A binder for this site on a GNAT family N-acetyltransferase from Aerococcaceae had to cover a chemically mixed surface. Strands, loops and a helix placed small hydrophobic side chains among hydroxyls, amides and acids. Burying nonpolar surface generally favors association, but a buried polar group gives up its water and needs a new hydrogen-bond partner.

The target sequence: MLIRSKNKNEKIVLGLLSYTYDDNVKSEVLKELLETYRNDDKREIYLYKDEASGNYVGVMAVEHNQSSVTKNEEELSIHDNIMIQRVAVIPSFRNEGIGYGLYSDLRELYPDATIIGTTTNETVDLVSKWAQQYNDEHEND

The starting binder, a helical miniprotein of 78 residues: MRRRRRIFGFSNSPELQVFLQELLNEAARLSGEEAKRAYRELAEEFEEVAEEFERLGLSPEIVQVLRVYARVARKHAQ

Backbone model:
């Protein structure tokens, strides 16, 4: 279940964000990262709560934006987009579909937005995979 | 209209990403061999436009986006 992290659960958020780094990361770096999200109205950190354990087991950091998108080649419209910038699941819960669960909940929450990933890391690959899975599961919606 | 012409109209990478992602989403609604064929055609087109941007000395950020999305599309085509 996707939950906004604003102004709460600081220790848990920092711990989960640390899993978005390849190596051990200093706490000062994590605090700076968190501050960039807290101080920007367009940025949000979501947590995934495992209902069975009640524990937070995943994190997704995003940026909300608007873009001009050509609809039907001739129409320009303002369109919301959400860039998934970071995503992590604690190691013991990996391969249980939690990453997809975060994506799916985000898409349900913002059905009119286009969800994209970053091109500087693997999030674009994850978004493409999750978008395909979502479309396969909701084919007749 | 050709997707190539519209790709040349983008001036920043976030707007291009939205456009390319929507093209992938359209392909994702197809099934089986039709979807794979659509993904392959997208990958080829993205690569061709990226090469043209490079040849003309245009934005390396746009080239990177196009090549990333071409790689993603090719994965879906197998």
């Amino acid at each position: 279940m996707l939950i906004r992290s604003k102004n709460k659960n600081e220790k848990i958020v920092l711990g989960l964000l640390s899993y978005t780094y390849d190596d051990n990361v200093k706490s000062e770096v994590l605090k700076e990262l968190l501050e960039t999200y807290r101080n920007d109205d367009k940025r949000e950190i979501y947590l995934y709560k495992d209902e069975a354990s009640g524990n937070y087991v995943g994190v997704m950091a995003v940026e909300h934006n608007q873009s001009s998108v050509t609809k039907n080649e001739e129409e320009l419209s303002i369109h919301d987009n959400i860039m998934i910038q970071r995503v992590a699941v604690i190691p013991s819960f990996r391969n249980e579909g939690i990453g997809y669960g975060l994506y799916s909940d985000l898409r349900e929450l913002y059905p009119d937005a286009t969800i994209i990933g970053t091109t500087t890391n693997e999030t674009v690959d994850l978004v493409s995979k999750w978008a395909q899975q979502y479309n396969d599961e909701h084919e007749n919606d | 209209m050709r997707r190539r012409r519209r790709i040349f109209g983008f001036s920043n990478s976030p707007e291009l990403q939205v456009f390319l992602q929507e093209l992938l989403n359209e392909a994702a609604r197809l099934s089986g061999e039709e979807a794979k064929r659509a993904y392959r055609e997208l990958a080829e087109e993205f690569e061709e436009v990226a090469e043209e941007f490079e040849r003309l000395g245009l934005s390396p950020e746009i080239v990177q986006v196009l090549r990333v999305y071409a790689r993603v599309a090719r994965k879906h085509a197998q």

All structures here were predicted, and every change in binding was computed from those interfaces rather than measured. Each mutant was built from and compared with the reference, the best design up to that point.

The first mutant combined V to K at position 18, E to D at position 22 and Y to Q at position 39. Binder V18 had rested against target N81, T114 and I116, while E22 and Y39 hydrogen-bonded to target T114 and Q132, respectively. With these swaps in place, the binder was predicted to underperform the reference by a wide margin. No reliable binding arrangement emerged. Burying a charge and shortening hydrogen-bonding side chains could each have hurt, but their effects could not be separated.

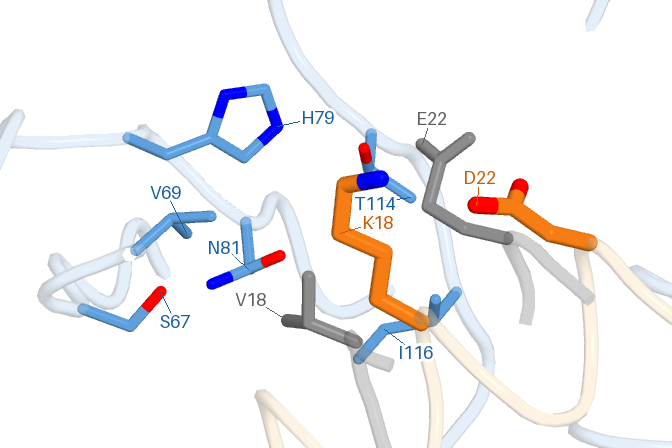
V to K at position 18 and E to D at position 22 near target N81, T114 and I116, with old side chains gray, new ones orange and target residues blue. Here and below, any dashes link polar atoms that lie close in one sampled model; the discussion ignores those that don't recur across predictions.

E to H at position 22 changed only the glutamate bonded to target T114. This swap impaired predicted binding, and the complex had no dependable structure. A histidine ring may have been unable to reproduce glutamate's reach and charge.

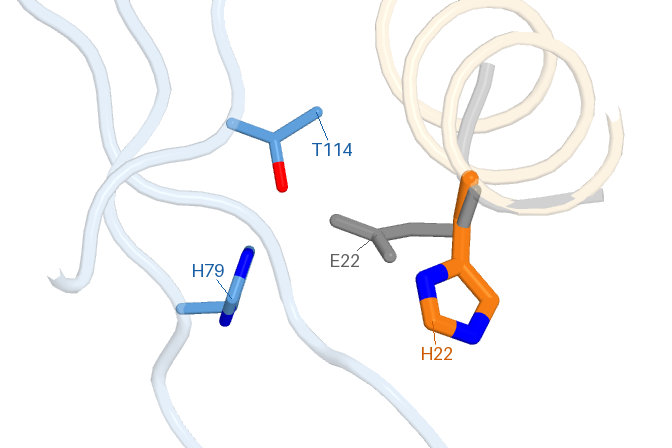
E to H at position 22, beside target H79 and T114.

Next came E to D at position 15 with A to M at position 28. Binder E15 had grazed target S67 and S68, and A28 had met target Q132, with a backbone hydrogen bond. The predicted affinity exceeded that of the reference, so this mutant replaced it. D15 remained peripheral, whereas M28 lay against S128, A131 and Q132 on the target helix. The backbone bond disappeared, as did binder V18's contact with target I116. Methionine's longer, flexible side chain was the likelier source of the gain, though neither swap was tested alone.

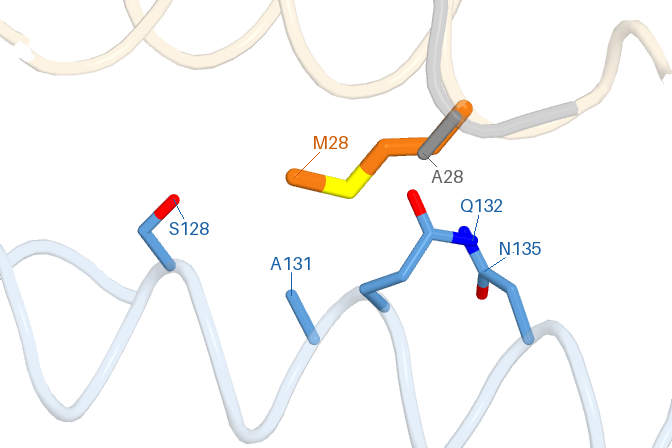
A to M at position 28, with target S128, A131, Q132 and N135.

Q to D at position 17 was paired with V to W at position 72. Binder Q17 had touched target I116 and hydrogen-bonded to the backbone of G117, and V72 had contacted target V124. Were these swaps adopted, the target would be held far more weakly, by prediction. The binder found no convincing placement. Aspartate lacks glutamine's hydrogen-bond donor, and tryptophan may have crowded the target helix.

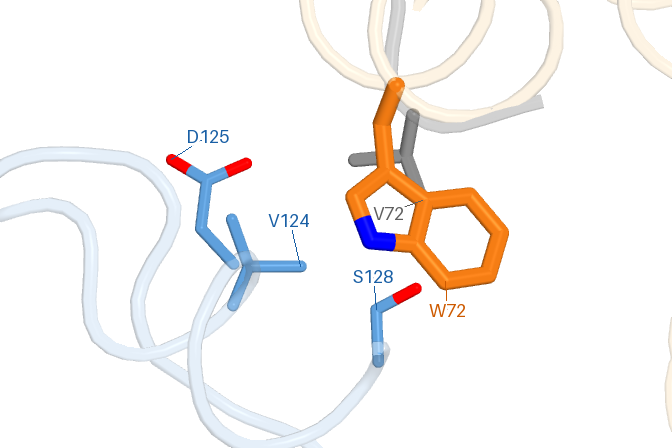
V to W at position 72, overlaid on the earlier design's pose, with target V124, D125 and S128.

Q to L at position 17 put a purely nonpolar side chain where glutamine had engaged target I116 and G117. With leucine in place, the modelled binder fell far short of the reference. Its position on the target was unresolved. Leucine could in principle suit I116 but offered nothing to the G117 backbone, suggesting that the hydrogen bond mattered.

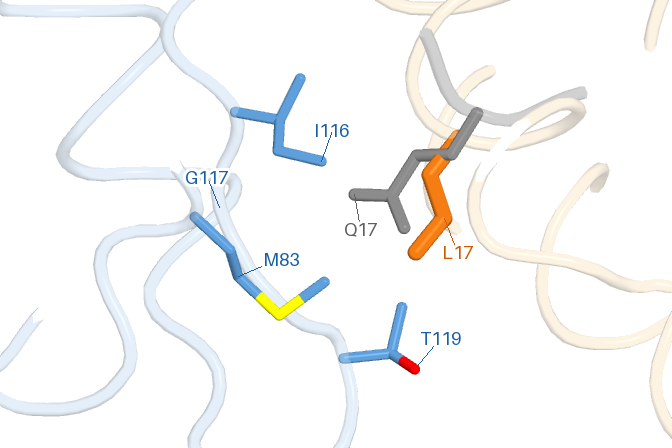
Q to L at position 17, among target M83, I116, G117 and T119.

Another mutant carried D to H at position 15, E to D at position 22 and Q to E at position 64. Binder D15 had skimmed target S67 and S68, E22 had bonded to T114, and Q64 had brushed T119. Together, the swaps weakened computed binding. H15 settled against S67, D22 kept the T114 bond, E64 made no lasting contact, and binder V68 gained target V124. These contacts did not explain the decline.

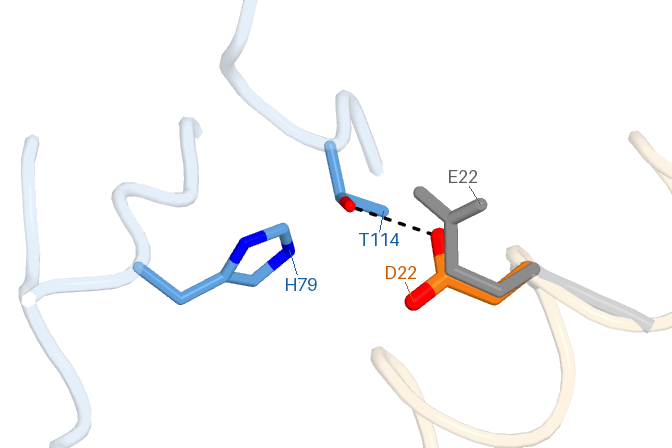
E to D at position 22, next to target H79 and T114.

V to I at position 68 enlarged a side chain that sat against target T119. The expected affinity roughly equalled that of the reference, which was retained. I68 reached target T120, N121 and V124 as well as T119, so a broader footprint did not automatically bring a predicted gain.

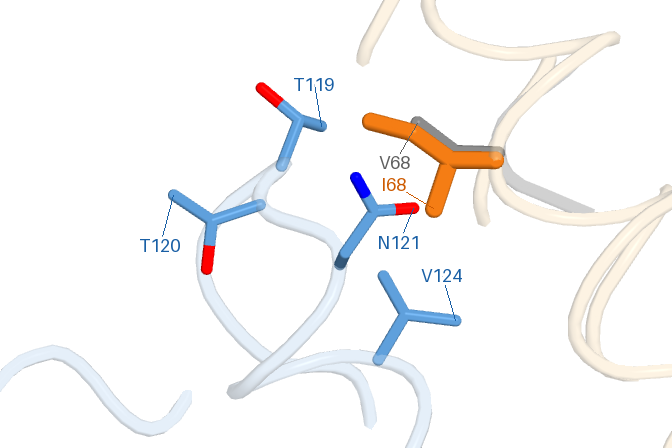
V to I at position 68, with target T119, T120, N121 and V124.

F to L at position 10 came with E to Q at position 22 and Y to N at position 39. Binder F10, in a loop, had no regular target partner, while E22 and Y39 bonded to target T114 and Q132. Adopting this set would loosen the predicted hold on the target. L10 stayed off the interface, Q22 kept the hydrogen bond but lost the snug contact with T114, and N39 no longer reached Q132. Either loss might have contributed.

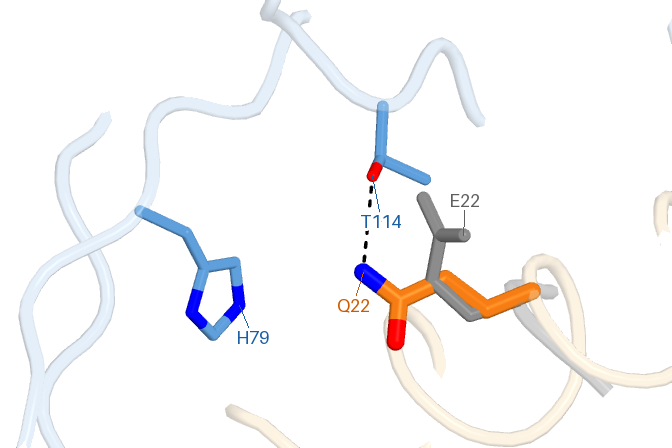
E to Q at position 22, alongside target H79 and T114.

V to T at position 68 introduced a hydroxyl where valine touched target T119. With threonine there, the binder appeared in the model to match the reference, which again stayed. T68 still contacted T119. Valine, isoleucine and threonine all branch at the beta carbon, so shape may have counted for more than polarity.

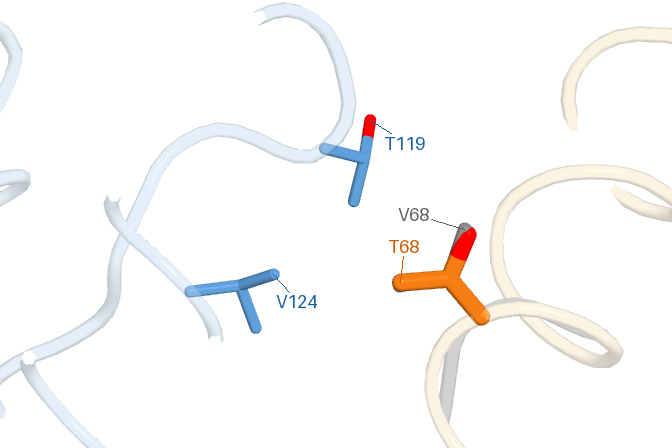
V to T at position 68, near target T119 and V124.

The following mutant joined Q to R at position 21, E to F at position 22 and Q to E at position 64. Binder Q21 had lain across target T114 and I116, E22 had bonded to T114, and Q64 had only grazed T119. The combination severely impaired predicted binding. No credible complex formed, perhaps because adjacent bulky side chains did not fit against the target strand.

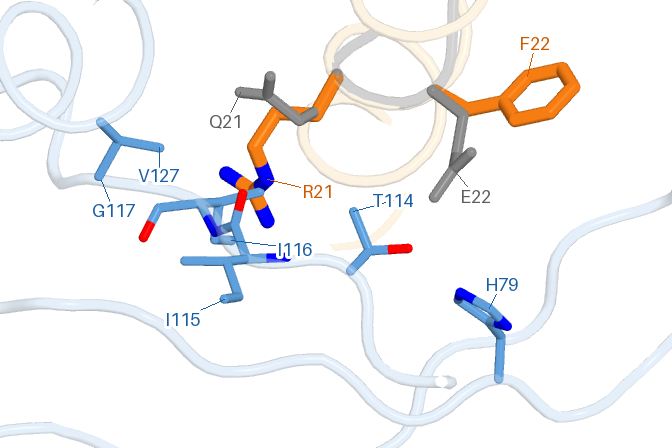
Q to R at position 21 and E to F at position 22, overlaid on the earlier design's pose, with target H79, T114 and I116.

E to A at position 22 trimmed the partner of target T114 to a methyl group. The computed affinity trailed that of the reference. A22 had no persistent contact, and although binder V18 picked up target S67 and binder V68 picked up target V124, these apparently did not compensate for losing T114.

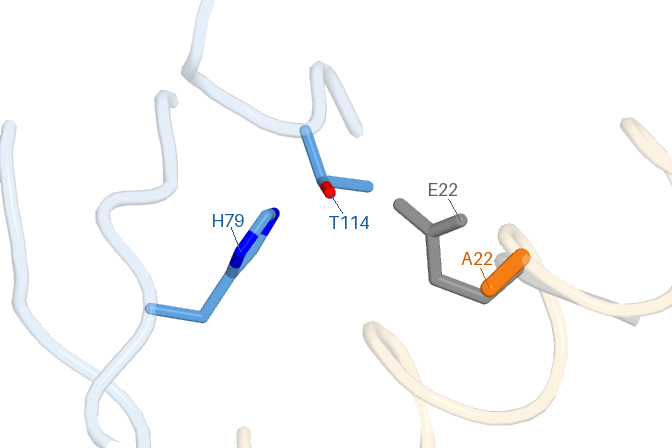
E to A at position 22, with target H79 and T114.

Q to N at position 21 shortened the side chain spanning target T114 and I116 by one methylene. With this swap adopted, the target would be expected to be held much more weakly. The binding geometry became uncertain. Since the amide was preserved, the position probably depended on glutamine's particular length.

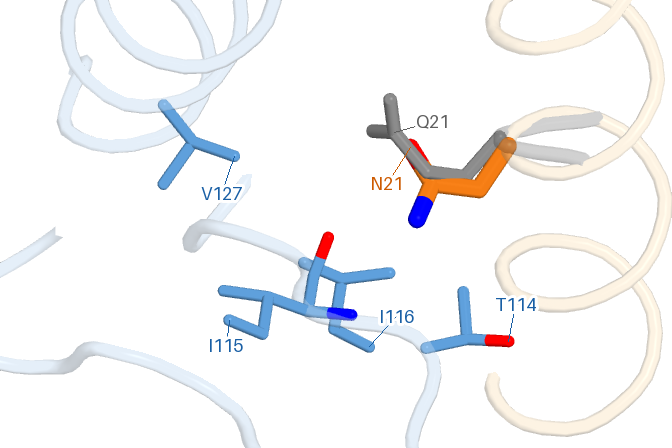
Q to N at position 21, overlaid on the earlier design's pose, with target T114, I115, I116 and V127.

E to F at position 22 was then made alone, replacing the acid at target T114 with an aromatic ring. With it in place, the binder was predicted to underperform the reference. F22 made no stable contact, so bulk seemed no substitute for a well-placed polar group. The drop was smaller than when positions 21 and 64 also changed, implicating one or both of those swaps.

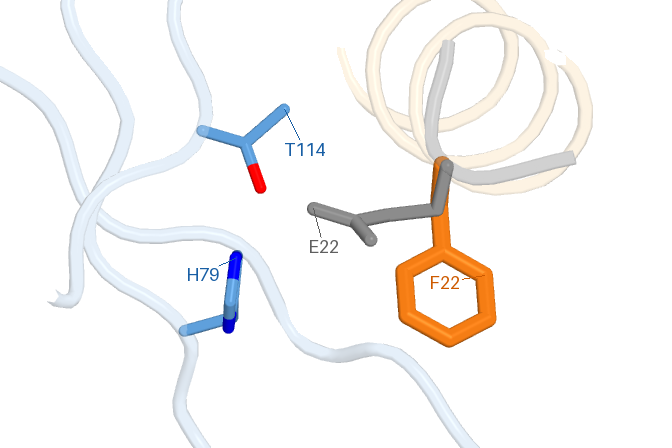
E to F at position 22, beside target H79 and T114.

Q to E at position 17 accompanied N to G at position 25. Binder Q17 had engaged target I116 and G117, while N25 lightly touched target T114 and N135. This pair sharply reduced modelled binding and left no trustworthy structure. Glutamate has glutamine's shape but cannot normally donate a hydrogen bond, a lack shared with aspartate and leucine. Glycine could also have destabilized the binder's helix.

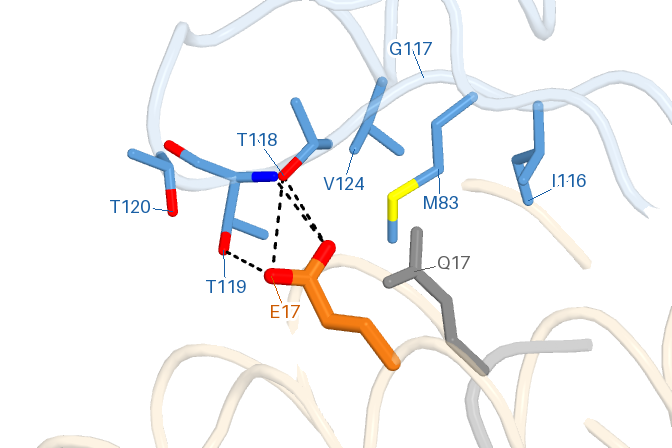
Q to E at position 17, with target I116, G117, T119 and V124.

Q to R at position 21 was next combined with H to Y at position 76. Binder Q21 had contacted target T114 and I116, and H76 had met target S128 and Q132, hydrogen-bonding to the serine. The predicted affinity lagged far behind that of the reference. The binder could not be placed with confidence. Arginine may have been too long where asparagine was too short, though the larger ring at position 76 could also have interfered.

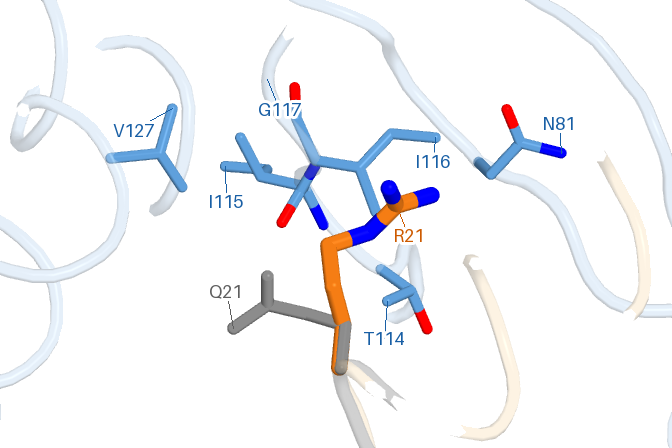
Q to R at position 21, overlaid on the earlier design's pose, with target N81, T114, I116 and V127.

M to Y at position 28 replaced the methionine lying along target S128, A131 and Q132. Were tyrosine adopted, the model would have the target held more weakly. Y28 hydrogen-bonded to the S128 backbone and touched A131, Q132 and N135, while binder V68 gained target V124. The contacts alone did not account for the loss; a rigid ring may have fitted the helix less comfortably than methionine.

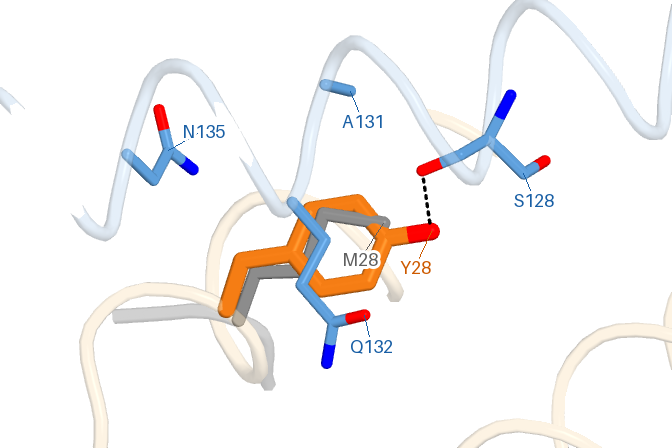
M to Y at position 28, with target S128, A131, Q132 and N135.

P to L at position 14 altered a residue near the start of the binder's second helix that had no consistent target contact. With leucine in place, the binder was predicted to outbind the reference, and it became the new one. L14 reached target N65, plausibly extending the buried surface across the strands. Removing proline's backbone constraint might also have helped.

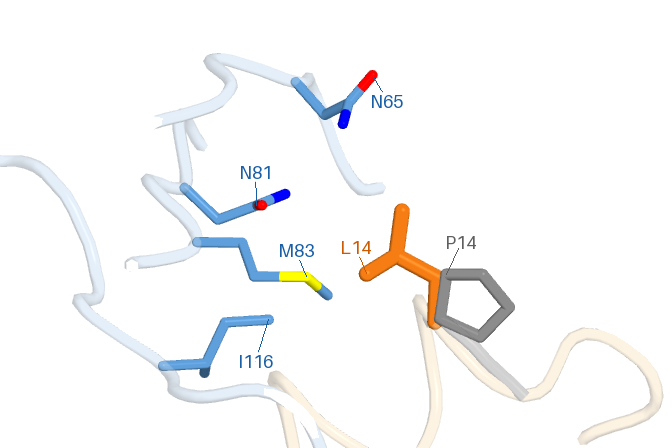
P to L at position 14, near target N65, N81, M83 and I116.

A further mutant brought together N to L at position 25, E to T at position 26 and L to E at position 56. Binder N25 now skimmed target A131 and N135, E26 brushed target K71 and N72, and L56 lay away from the target. The swaps improved predicted binding and were all carried forward. L25 remained a glancing contact, and neither T26 nor E56 engaged the target. However, binder V18 gained target V69, and binder Q64 hydrogen-bonded to the T119 backbone. The benefit may have come from a subtle reseating of the binder, with no single swap identifiable as its cause.

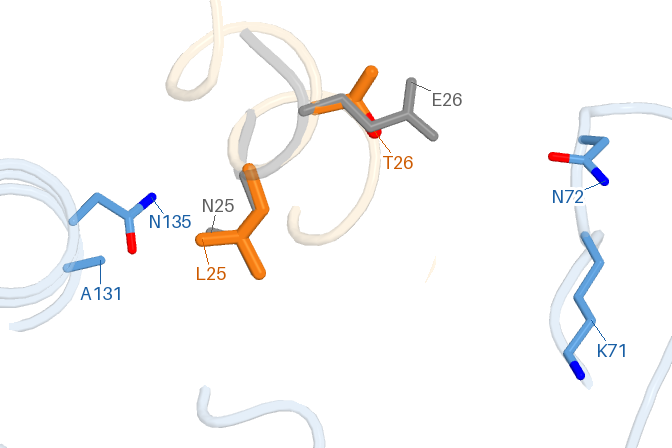
N to L at position 25 and E to T at position 26, with target K71, N72, A131 and N135.

D to Y at position 15 was tried with V to Q at position 68. In the reference, binder D15 leaned on target S67, and binder V68 on target T119 and V124. The computed affinity fell far below that of the reference. No well-defined complex resulted. Tyrosine may have crowded the strand, or glutamine may have lacked the compact, branched shape tolerated at position 68.

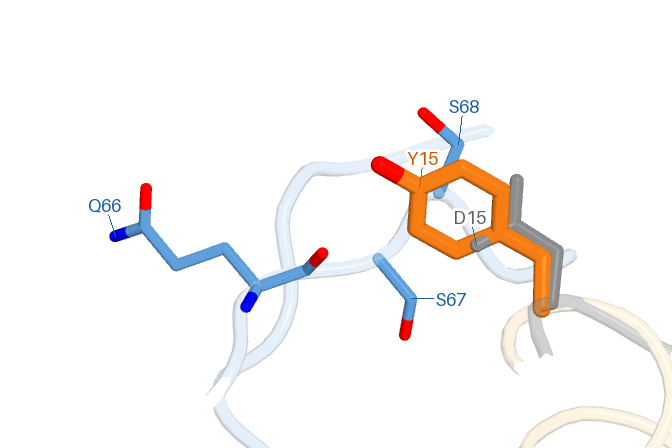
D to Y at position 15, overlaid on the earlier design's pose, with target Q66, S67 and S68.

The best design overall therefore carried L14, D15, L25, T26, M28 and E56. It had a confidently modelled interface and was predicted to bind far better than the starting design.

Its sequence: MRRRRRIFGFSNSLDLQVFLQELLLTAMRLSGEEAKRAYRELAEEFEEVAEEFEREGLSPEIVQVLRVYARVARKHAQ

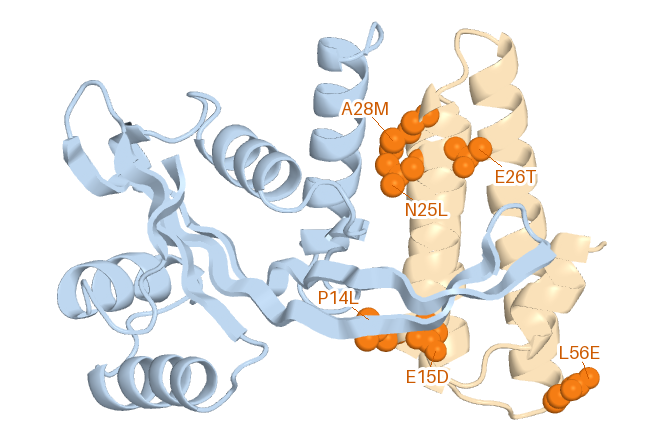
The final complex, with the target pale blue, the binder pale orange and side chains that differed from the start as orange spheres.

For this target, the predictions favored a precisely fitted polar center on the binder's second helix: Q17 bonded to the target G117 backbone, Q21 spanning T114 and I116, and E22 bonded to T114. Every mutant that altered one of these fared worse, even with a conservative swap. Around that center they favored moderate nonpolar side chains, with L14 at target N65, V18 among target V69, N81 and T114, and flexible M28 along target S128, A131 and Q132. Position 68 accepted valine, isoleucine or threonine against target T119.

Other contacts persisted without being tested singly. Binder Y39 bonded to target Q132, Q64 bonded to the T119 backbone, Y69 touched V124, and H76 met S128 and Q132. Positive charges complemented the target's acids, with binder R2 and R3 at E74 and E73, and R71 and K75 at D125.

The predictions argued against changing the length or hydrogen-bonding character of positions 17, 21 and 22, and against aromatic rings at 22 and 28. Lysine at 18, shorter side chains at 39, aromatics at 15, 72 and 76, and glutamine at 68 were suspect, though each appeared only alongside other swaps.